Target, a predicted nucleic-acid-binding protein from the Terrabacteria group (possibly one domain of it): MKQTKPHLRTCLGCGLETEKRELVRIVRDPDGHVSVDPSGKRSGRGAYVCPKEACFESAIRKSRLGHALRAAVKEEDIERLRIEFEQVAGSDARFGSER

Starting design, a 94-residue minibinder: QSPAEENEEFMAELLRELGLEDMAAEAEEAMESPALMAAFFRELARLIRRRSRSVGAAVRIGEDGDLVLTVTRDGVEYEFDMDDLAFIFDRLAQ

The site is rich in basic residues. It takes in the target's N-terminal segment from Met1 to Thr10, its Glu17, Lys20, Arg25 and Arg28, the stretch from Gly40 to Tyr48, and nearby Pro30 and Arg70. In the starting design, the binder's third strand runs along the target's N-terminal segment, while acidic residues in its loops and helices face lysines and arginines. All structures and effects on binding described here come from computation, not from experiment. Mutations always refer to the binder.

## Round 1: positions 83 and 90

The model predicts that Asp83Phe with Asp90Leu greatly impairs binding. Both aspartates lie in the binder's fourth helix. Asp83 forms a salt bridge with target Arg25 and hydrogen bonds with target Tyr48 and the Gly46 backbone, while Asp90 pairs with target Arg45 and Arg70. Hydrophobic side chains can supply none of these polar interactions, which probably explains the loss. The variant has no reliable pose, and the two effects cannot be separated.

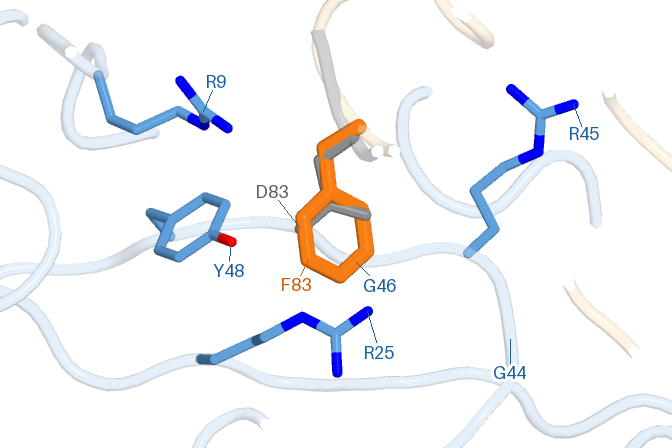
Asp83Phe, laid onto the earlier design's pose near target Arg25, Gly46 and Tyr48, with the old side chain gray, the new one orange and target residues blue. Throughout, dashed lines are the polar contacts of just the one model drawn; the description keeps to bonds found in a majority of the models.

## Round 2: position 75

In this model, Gly75Asn appears to leave the binder no better or worse at binding. Gly75, in the loop before the third strand, makes a main-chain hydrogen bond with target Gln3. Asparagine keeps this bond and adds packing against target Met1, a chain end that may be too mobile to offer much. The mutation is not retained.

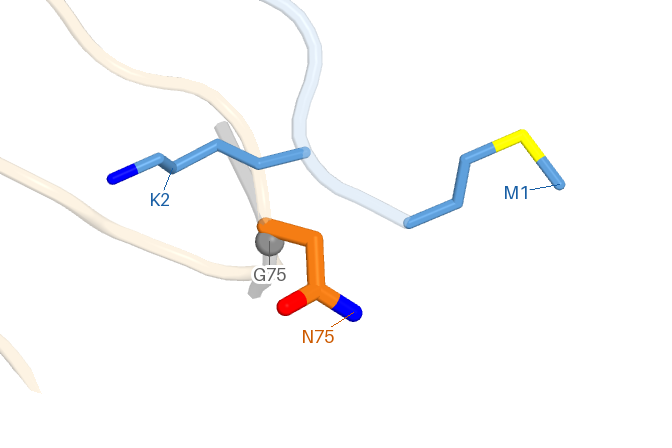
Gly75Asn beside target Met1 and Lys2.

## Round 3: positions 7 and 83

For Asn7Trp with Asp83His, predicted affinity falls far below that of the starting design. Asn7, in the first helix, rests against target Lys5, where tryptophan may be too bulky. Histidine at 83 can form hydrogen bonds but lacks the negative charge that suits target Arg25. The complex cannot be modelled with confidence. The shared loss of Asp83 in rounds 1 and 3 suggests that it matters, although neither isolates it.

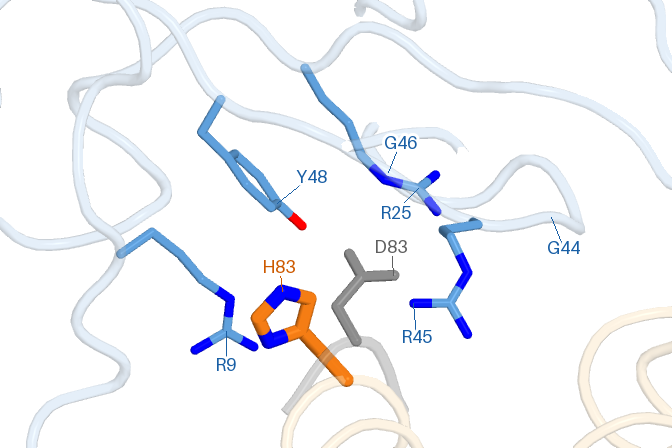
Asp83His near target Arg25, Gly46 and Tyr48.

## Round 4: positions 28 and 81

The model suggests that Glu28Met with Asp81Glu leaves affinity lower than before. Glu28, in the second helix, forms a salt bridge with target Arg45 that methionine cannot make. Asp81, in the loop after the third strand, pairs with target Arg9 and Lys20; glutamate keeps the charge but extends it by one carbon. Either lost charge or altered reach could be responsible, and no dependable pose is available to decide.

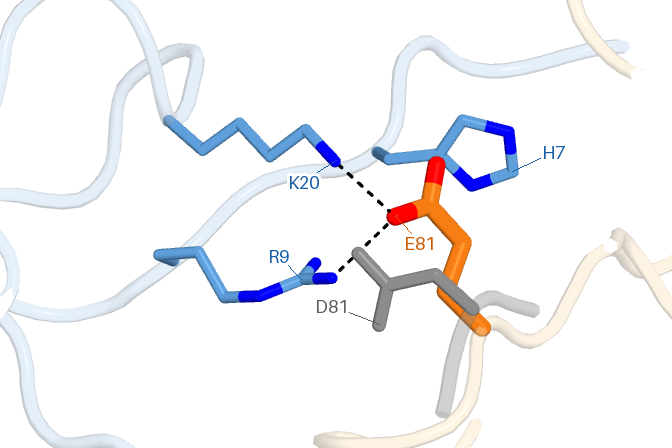
Asp81Glu with target His7, Arg9 and Lys20.

## Round 5: positions 81 and 84

Asp81Tyr with Asp84Asn gives strongly impaired binding in the model. Both aspartates pair with target Arg9 in the starting design, Asp84 doing so from the fourth helix. The mutations remove both charges and put a large ring in the loop. The variant's placement is uncertain, but leaving the target's Arg9 without these acidic partners is a plausible cause.

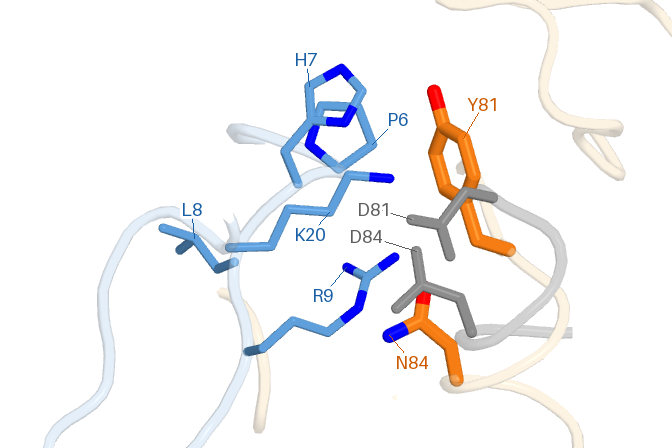
Asp81Tyr and Asp84Asn near target His7, Arg9 and Lys20.

## Round 6: position 3

Pro3Tyr appears to make the modelled binder neither stronger nor weaker. Proline, at the start of the first helix, only grazes target Leu8 and Glu17. Tyrosine lies against target Lys5, Pro6 and Leu8, and its backbone hydrogen-bonds to Glu17. Elsewhere, binder Asp84 gains a hydrogen bond to target His7 as binder Val68 loses contact with it. The added contacts bring no evident benefit, and Pro3 stays.

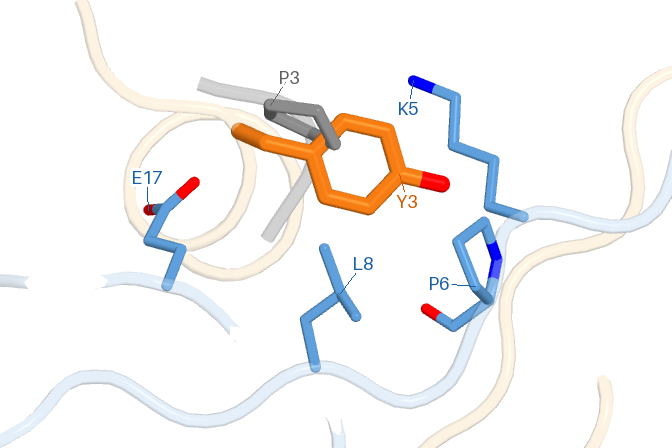
Pro3Tyr with target Lys5, Pro6, Leu8 and Glu17.

## Round 7: positions 33 and 90

Predicted affinity declines steeply with Ser33Thr and Asp90Asn, and no convincing pose emerges. Ser33 is a loop residue that only brushes target Ser43. Asparagine at 90 nearly preserves the shape of aspartate but removes the charge facing target Arg45 and Arg70. That makes Asp90Asn the likelier cause, consistent with round 1, though an effect of threonine on the loop is not excluded.

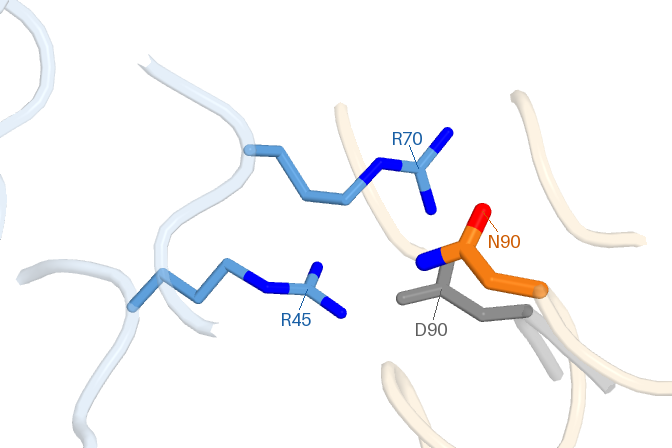
Asp90Asn with target Arg45 and Arg70.

## Round 8: positions 25 and 75

The model suggests that Ala25Asp with Gly75Asn leaves affinity where it was. Position 25, in the second helix, has no stable contact with the target as either residue, so the extra negative charge finds no partner. Asn75 here only skims target Lys2 and Gln3. The shift at target His7 seen in round 6 recurs, and binder Glu32 loses contact with target Pro30. Neither mutation is kept.

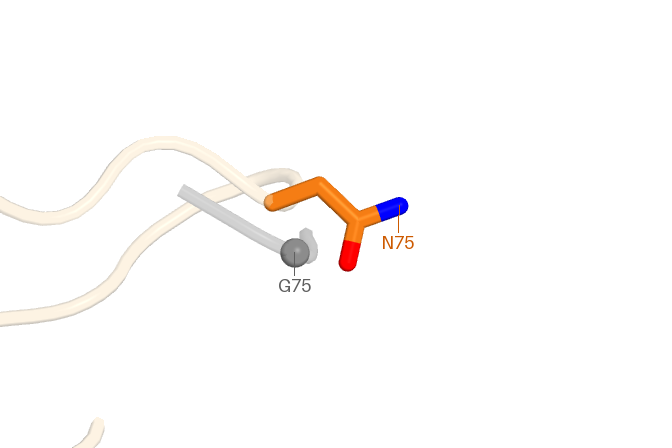
Gly75Asn, with no target residue close enough to be drawn.

## Round 9: position 31

The model reports essentially unaltered binding for Met31Ile. Met31, in the second helix, packs against target Gly44 and Arg45 and shares a main-chain hydrogen bond with Gly44. Isoleucine reproduces these interactions, so the position seems to tolerate a branched hydrophobic side chain. Target His7 again trades binder Val68 for Asp84. The starting design remains the best design so far.

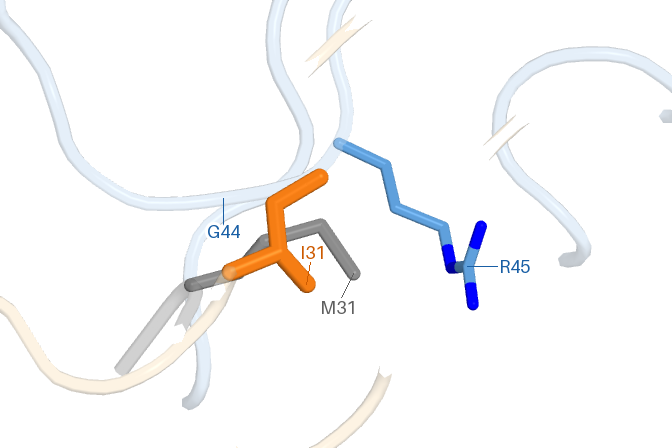
Met31Ile against target Gly44 and Arg45.

## Round 10: position 79

In this model, Glu79Leu makes the binder better at binding the target. Glu79, in the third strand, packs against target Thr4 and His7 and has a backbone hydrogen bond to His7, but no salt bridge. Leucine keeps the packing without that bond. A nonpolar side chain probably suits this spot because it can be covered without the cost of stripping water from an unpaired charge.

Binder Asp83 also gains packing on target Gly46. The exchange of Val68 for Asp84 at target His7 appears too, but it accompanied neutral rounds and is unlikely to explain the gain. Leu79 is carried forward.

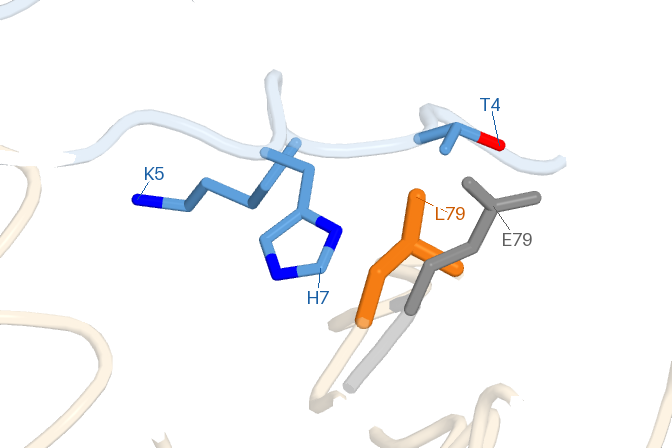
Glu79Leu with target Thr4, Lys5 and His7.

## Round 11: positions 72 and 86

With Thr72Val and Ala86Phe, predicted affinity improves on the best design so far. Position 72, in the second strand, makes only glancing contact with target Lys2 before and after. In the fourth helix, Ala86 scarcely reaches target Arg45, whereas phenylalanine packs against it. An aromatic ring suits the flat guanidinium group and aliphatic stem of arginine, so Phe86 is the more apparent contributor, although it is not tested alone. Binder Met31 loses its packing on target Arg45 and its main-chain bond to Gly44. Both mutations are carried forward.

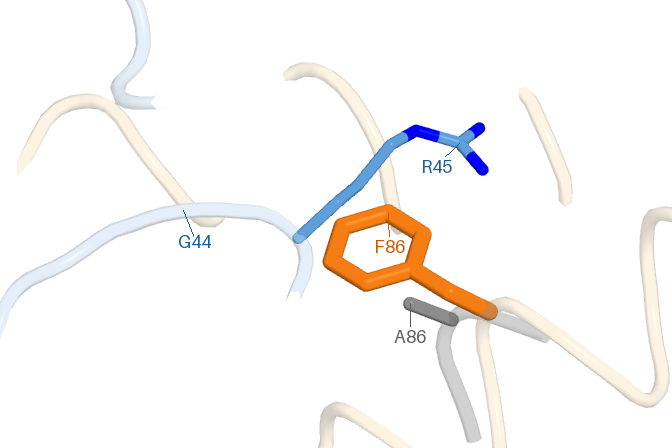
Ala86Phe beside target Gly44 and Arg45.

## Round 12: positions 6 and 79

The model suggests that Glu6Asp with Leu79Ile lowers affinity. In the best design so far, Glu6 of the first helix forms a salt bridge with target Lys5; the shorter aspartate makes no lasting contact. Isoleucine at 79 still packs against target Thr4 and His7. The lost salt bridge is the visible explanation, but a poorer fit of isoleucine may contribute. Both mutations are discarded.

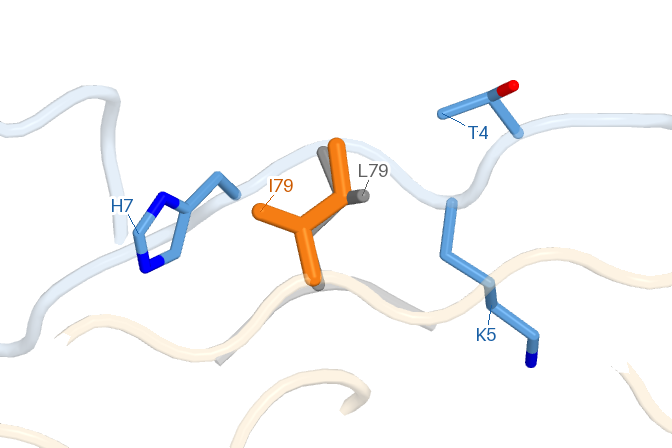
Leu79Ile with target Thr4, Lys5 and His7.

## Round 13: position 25

Computed binding is effectively unchanged by Ala25Asn. Like alanine, and like aspartate in round 8, asparagine makes no persistent contact with the target. This part of the second helix appears to lie outside the interface, and Ala25 stays.

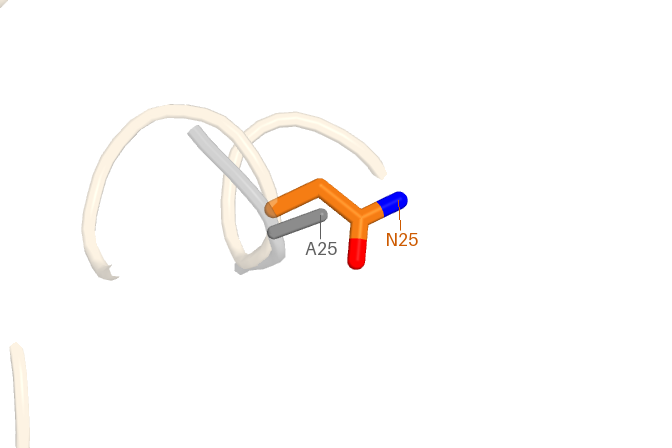
Ala25Asn, with no target residue near enough to be shown.

## Round 14: positions 75 and 80

Gly75Gln with Phe80Arg appears to leave the modelled binder far worse at binding. Glutamine keeps the main-chain bond to target Gln3 and adds a hydrogen bond to the backbone of target Met1. Position 80, in the third strand, has only marginal contact with target His7 as either residue. These contacts do not explain the drop. Phe80 may support the binder's own core, and arginine also adds positive charge near a basic surface, but both ideas are inferences.

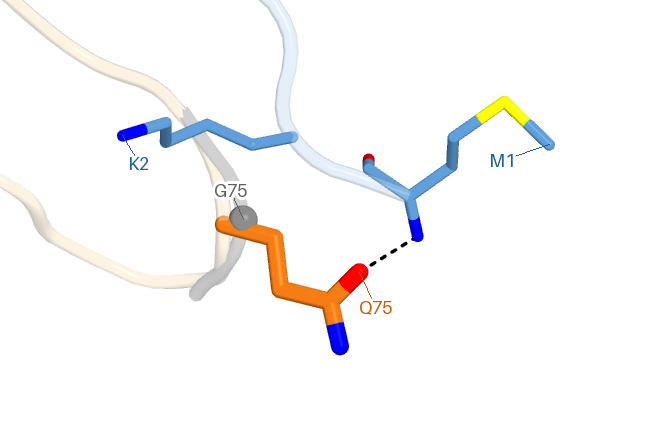
Gly75Gln beside target Met1 and Lys2.

## Round 15: positions 3 and 77

Under Pro3Val and Glu77Asp, predicted affinity declines from the best design so far. Glu77, in the third strand, forms main-chain bonds with target Gln3 and Lys5, a salt bridge with Lys2 and a hydrogen bond with Thr4. Aspartate keeps all but the hydrogen bond to Thr4, perhaps because it is too short. Val3 gains a backbone hydrogen bond to target Glu17, while binder Ala4 stops packing against that residue. Either loss could matter, and neither mutation is retained.

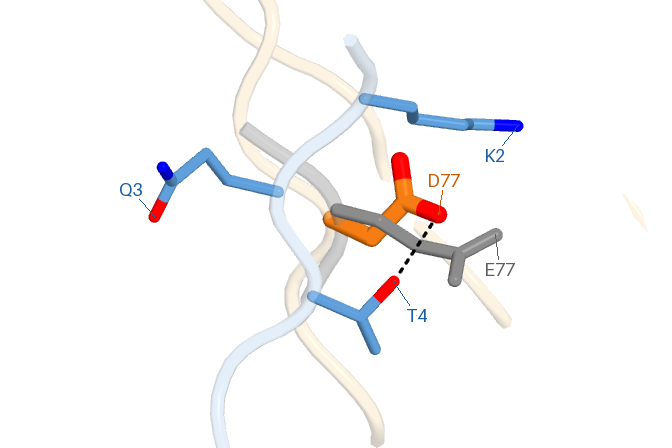
Glu77Asp with target Lys2, Gln3 and Thr4.

## Round 16: positions 31 and 72

The model suggests that Met31Gln with Val72Arg leaves affinity lower than before. Met31 now packs against target Pro30 and Gly44, with a backbone hydrogen bond to Ser43; glutamine loses the Gly44 contact. Arginine at 72 gives up the faint contact with target Lys2, possibly through repulsion between like charges. The contributions are not separable, and both mutations are dropped.

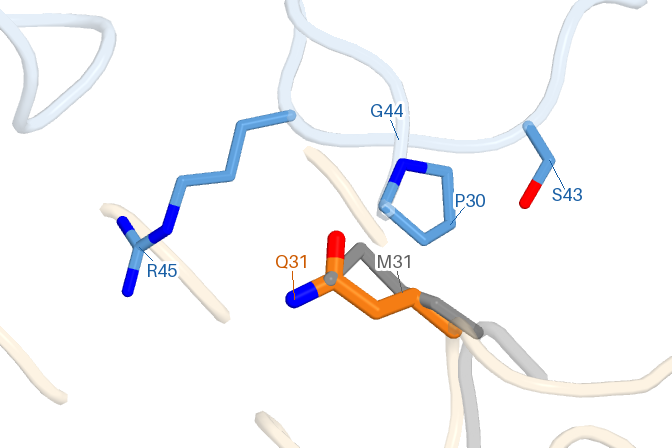
Met31Gln near target Pro30, Ser43 and Gly44.

## Round 17: positions 4 and 75

The model predicts improved binding for Ala4Val with Gly75Asn. Ala4, in the first helix, packs against target Glu17 and hydrogen-bonds to it through the backbone. Valine keeps both interactions and also reaches target Leu8, a natural hydrophobic partner. Asn75 preserves the main-chain bond to target Gln3, and binder Asn7 gains a hydrogen bond to target Lys5. Gly75Asn alone was neutral in round 2, which points to Val4, although that comparison used an earlier design. Both mutations are carried forward.

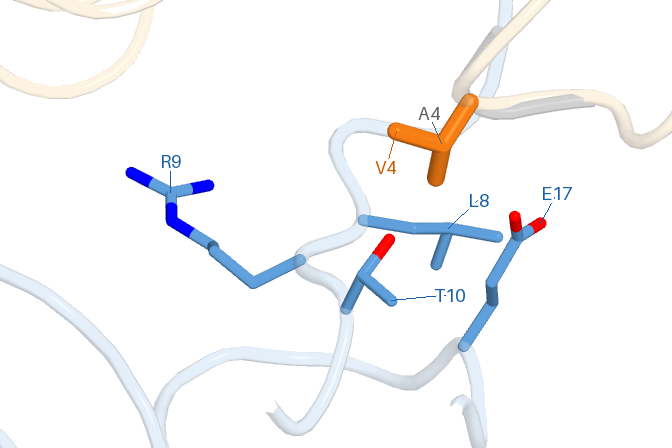
Ala4Val with target Leu8, Arg9, Thr10 and Glu17.

## Round 18: positions 7 and 31

In this model, Asn7Arg with Met31Ala leaves binding about as strong as before. Arginine exchanges the hydrogen bond and packing with target Lys5 for a hydrogen bond to the backbone of target Leu8, and sits near the like-charged target Arg9. Alanine at 31 keeps only slight contact with target Pro30, Ser43 and Gly44. Either both changes are small or they offset each other. Neither is kept.

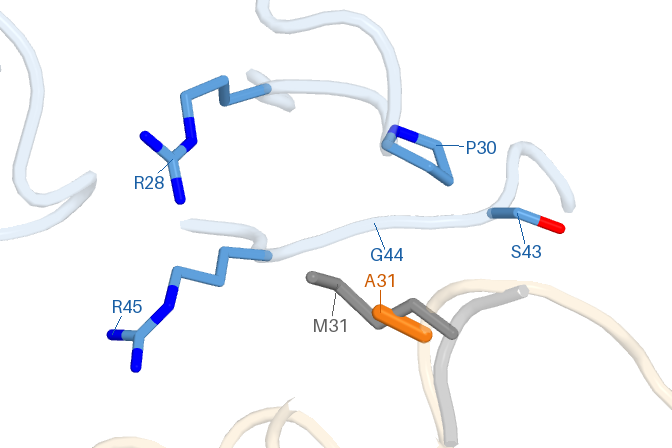
Met31Ala near target Pro30, Ser43 and Gly44.

## Round 19: position 7

For Asn7Arg alone, predicted affinity shows no real departure from the best design so far. Arginine again bonds to the backbone of target Leu8 and approaches target Arg9, so the new bond may just balance the repulsion and the lost Lys5 contacts. Comparison with round 18 implies that Met31Ala also costs little, at least alongside Arg7. Asn7 stays.

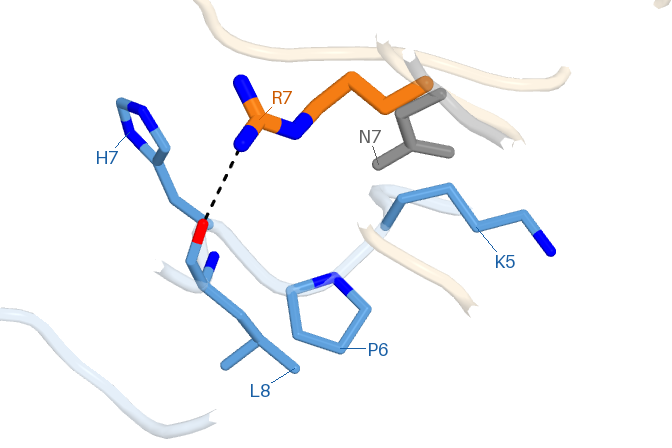
Asn7Arg with target Lys5, Pro6, His7 and Leu8.

## Final design

The best design overall comes from round 17 and carries Ala4Val, Thr72Val, Gly75Asn, Glu79Leu and Ala86Phe. Its interface is modelled with confidence, and its predicted binding is far better than that of the starting design.

Final sequence: QSPVEENEEFMAELLRELGLEDMAAEAEEAMESPALMAAFFRELARLIRRRSRSVGAAVRIGEDGDLVLTVVRDNVEYLFDMDDLFFIFDRLAQ

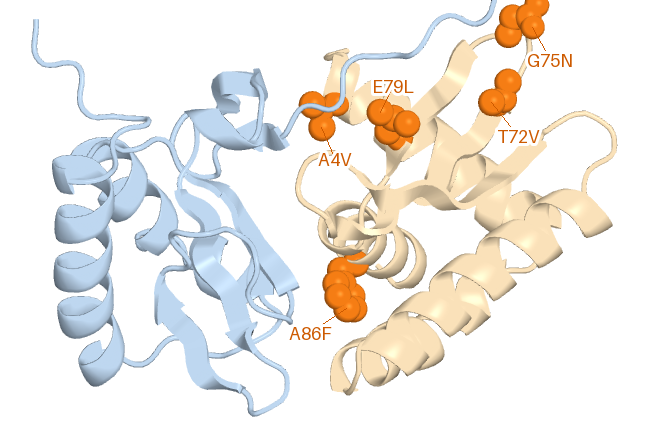
The final complex, with the target pale blue, the binder pale orange and side chains that differ from the start shown as orange spheres.

## What the target wants

The predictions favor acidic side chains placed directly against the target's basic residues: binder Asp83 at target Arg25 and Tyr48, Asp90 at Arg45 and Arg70, Asp81 at Arg9, and Glu28 at Arg28 and Arg45. Binder Asp64 and Asp66 also pair with target Lys20 but are untested. Along the target's N-terminal segment, the models favor main-chain pairing by binder residues 75 and 77, with full-length glutamates at 77 and 6 reaching target Lys2 and Lys5.

Within this polar framework, the predictions favor hydrophobic side chains where no salt bridge is sacrificed: leucine at 79 against target Thr4 and His7, and probably phenylalanine at 86 against target Arg45 and valine at 4 against target Leu8. Only Leu79 is shown to help on its own. Extra negative charge away from the interface, or extra packing at binder position 3, brings no predicted gain.

The changes to avoid, judged from paired mutations, are neutralizing or resizing the acids that form salt bridges and placing arginine at binder position 72 or 80.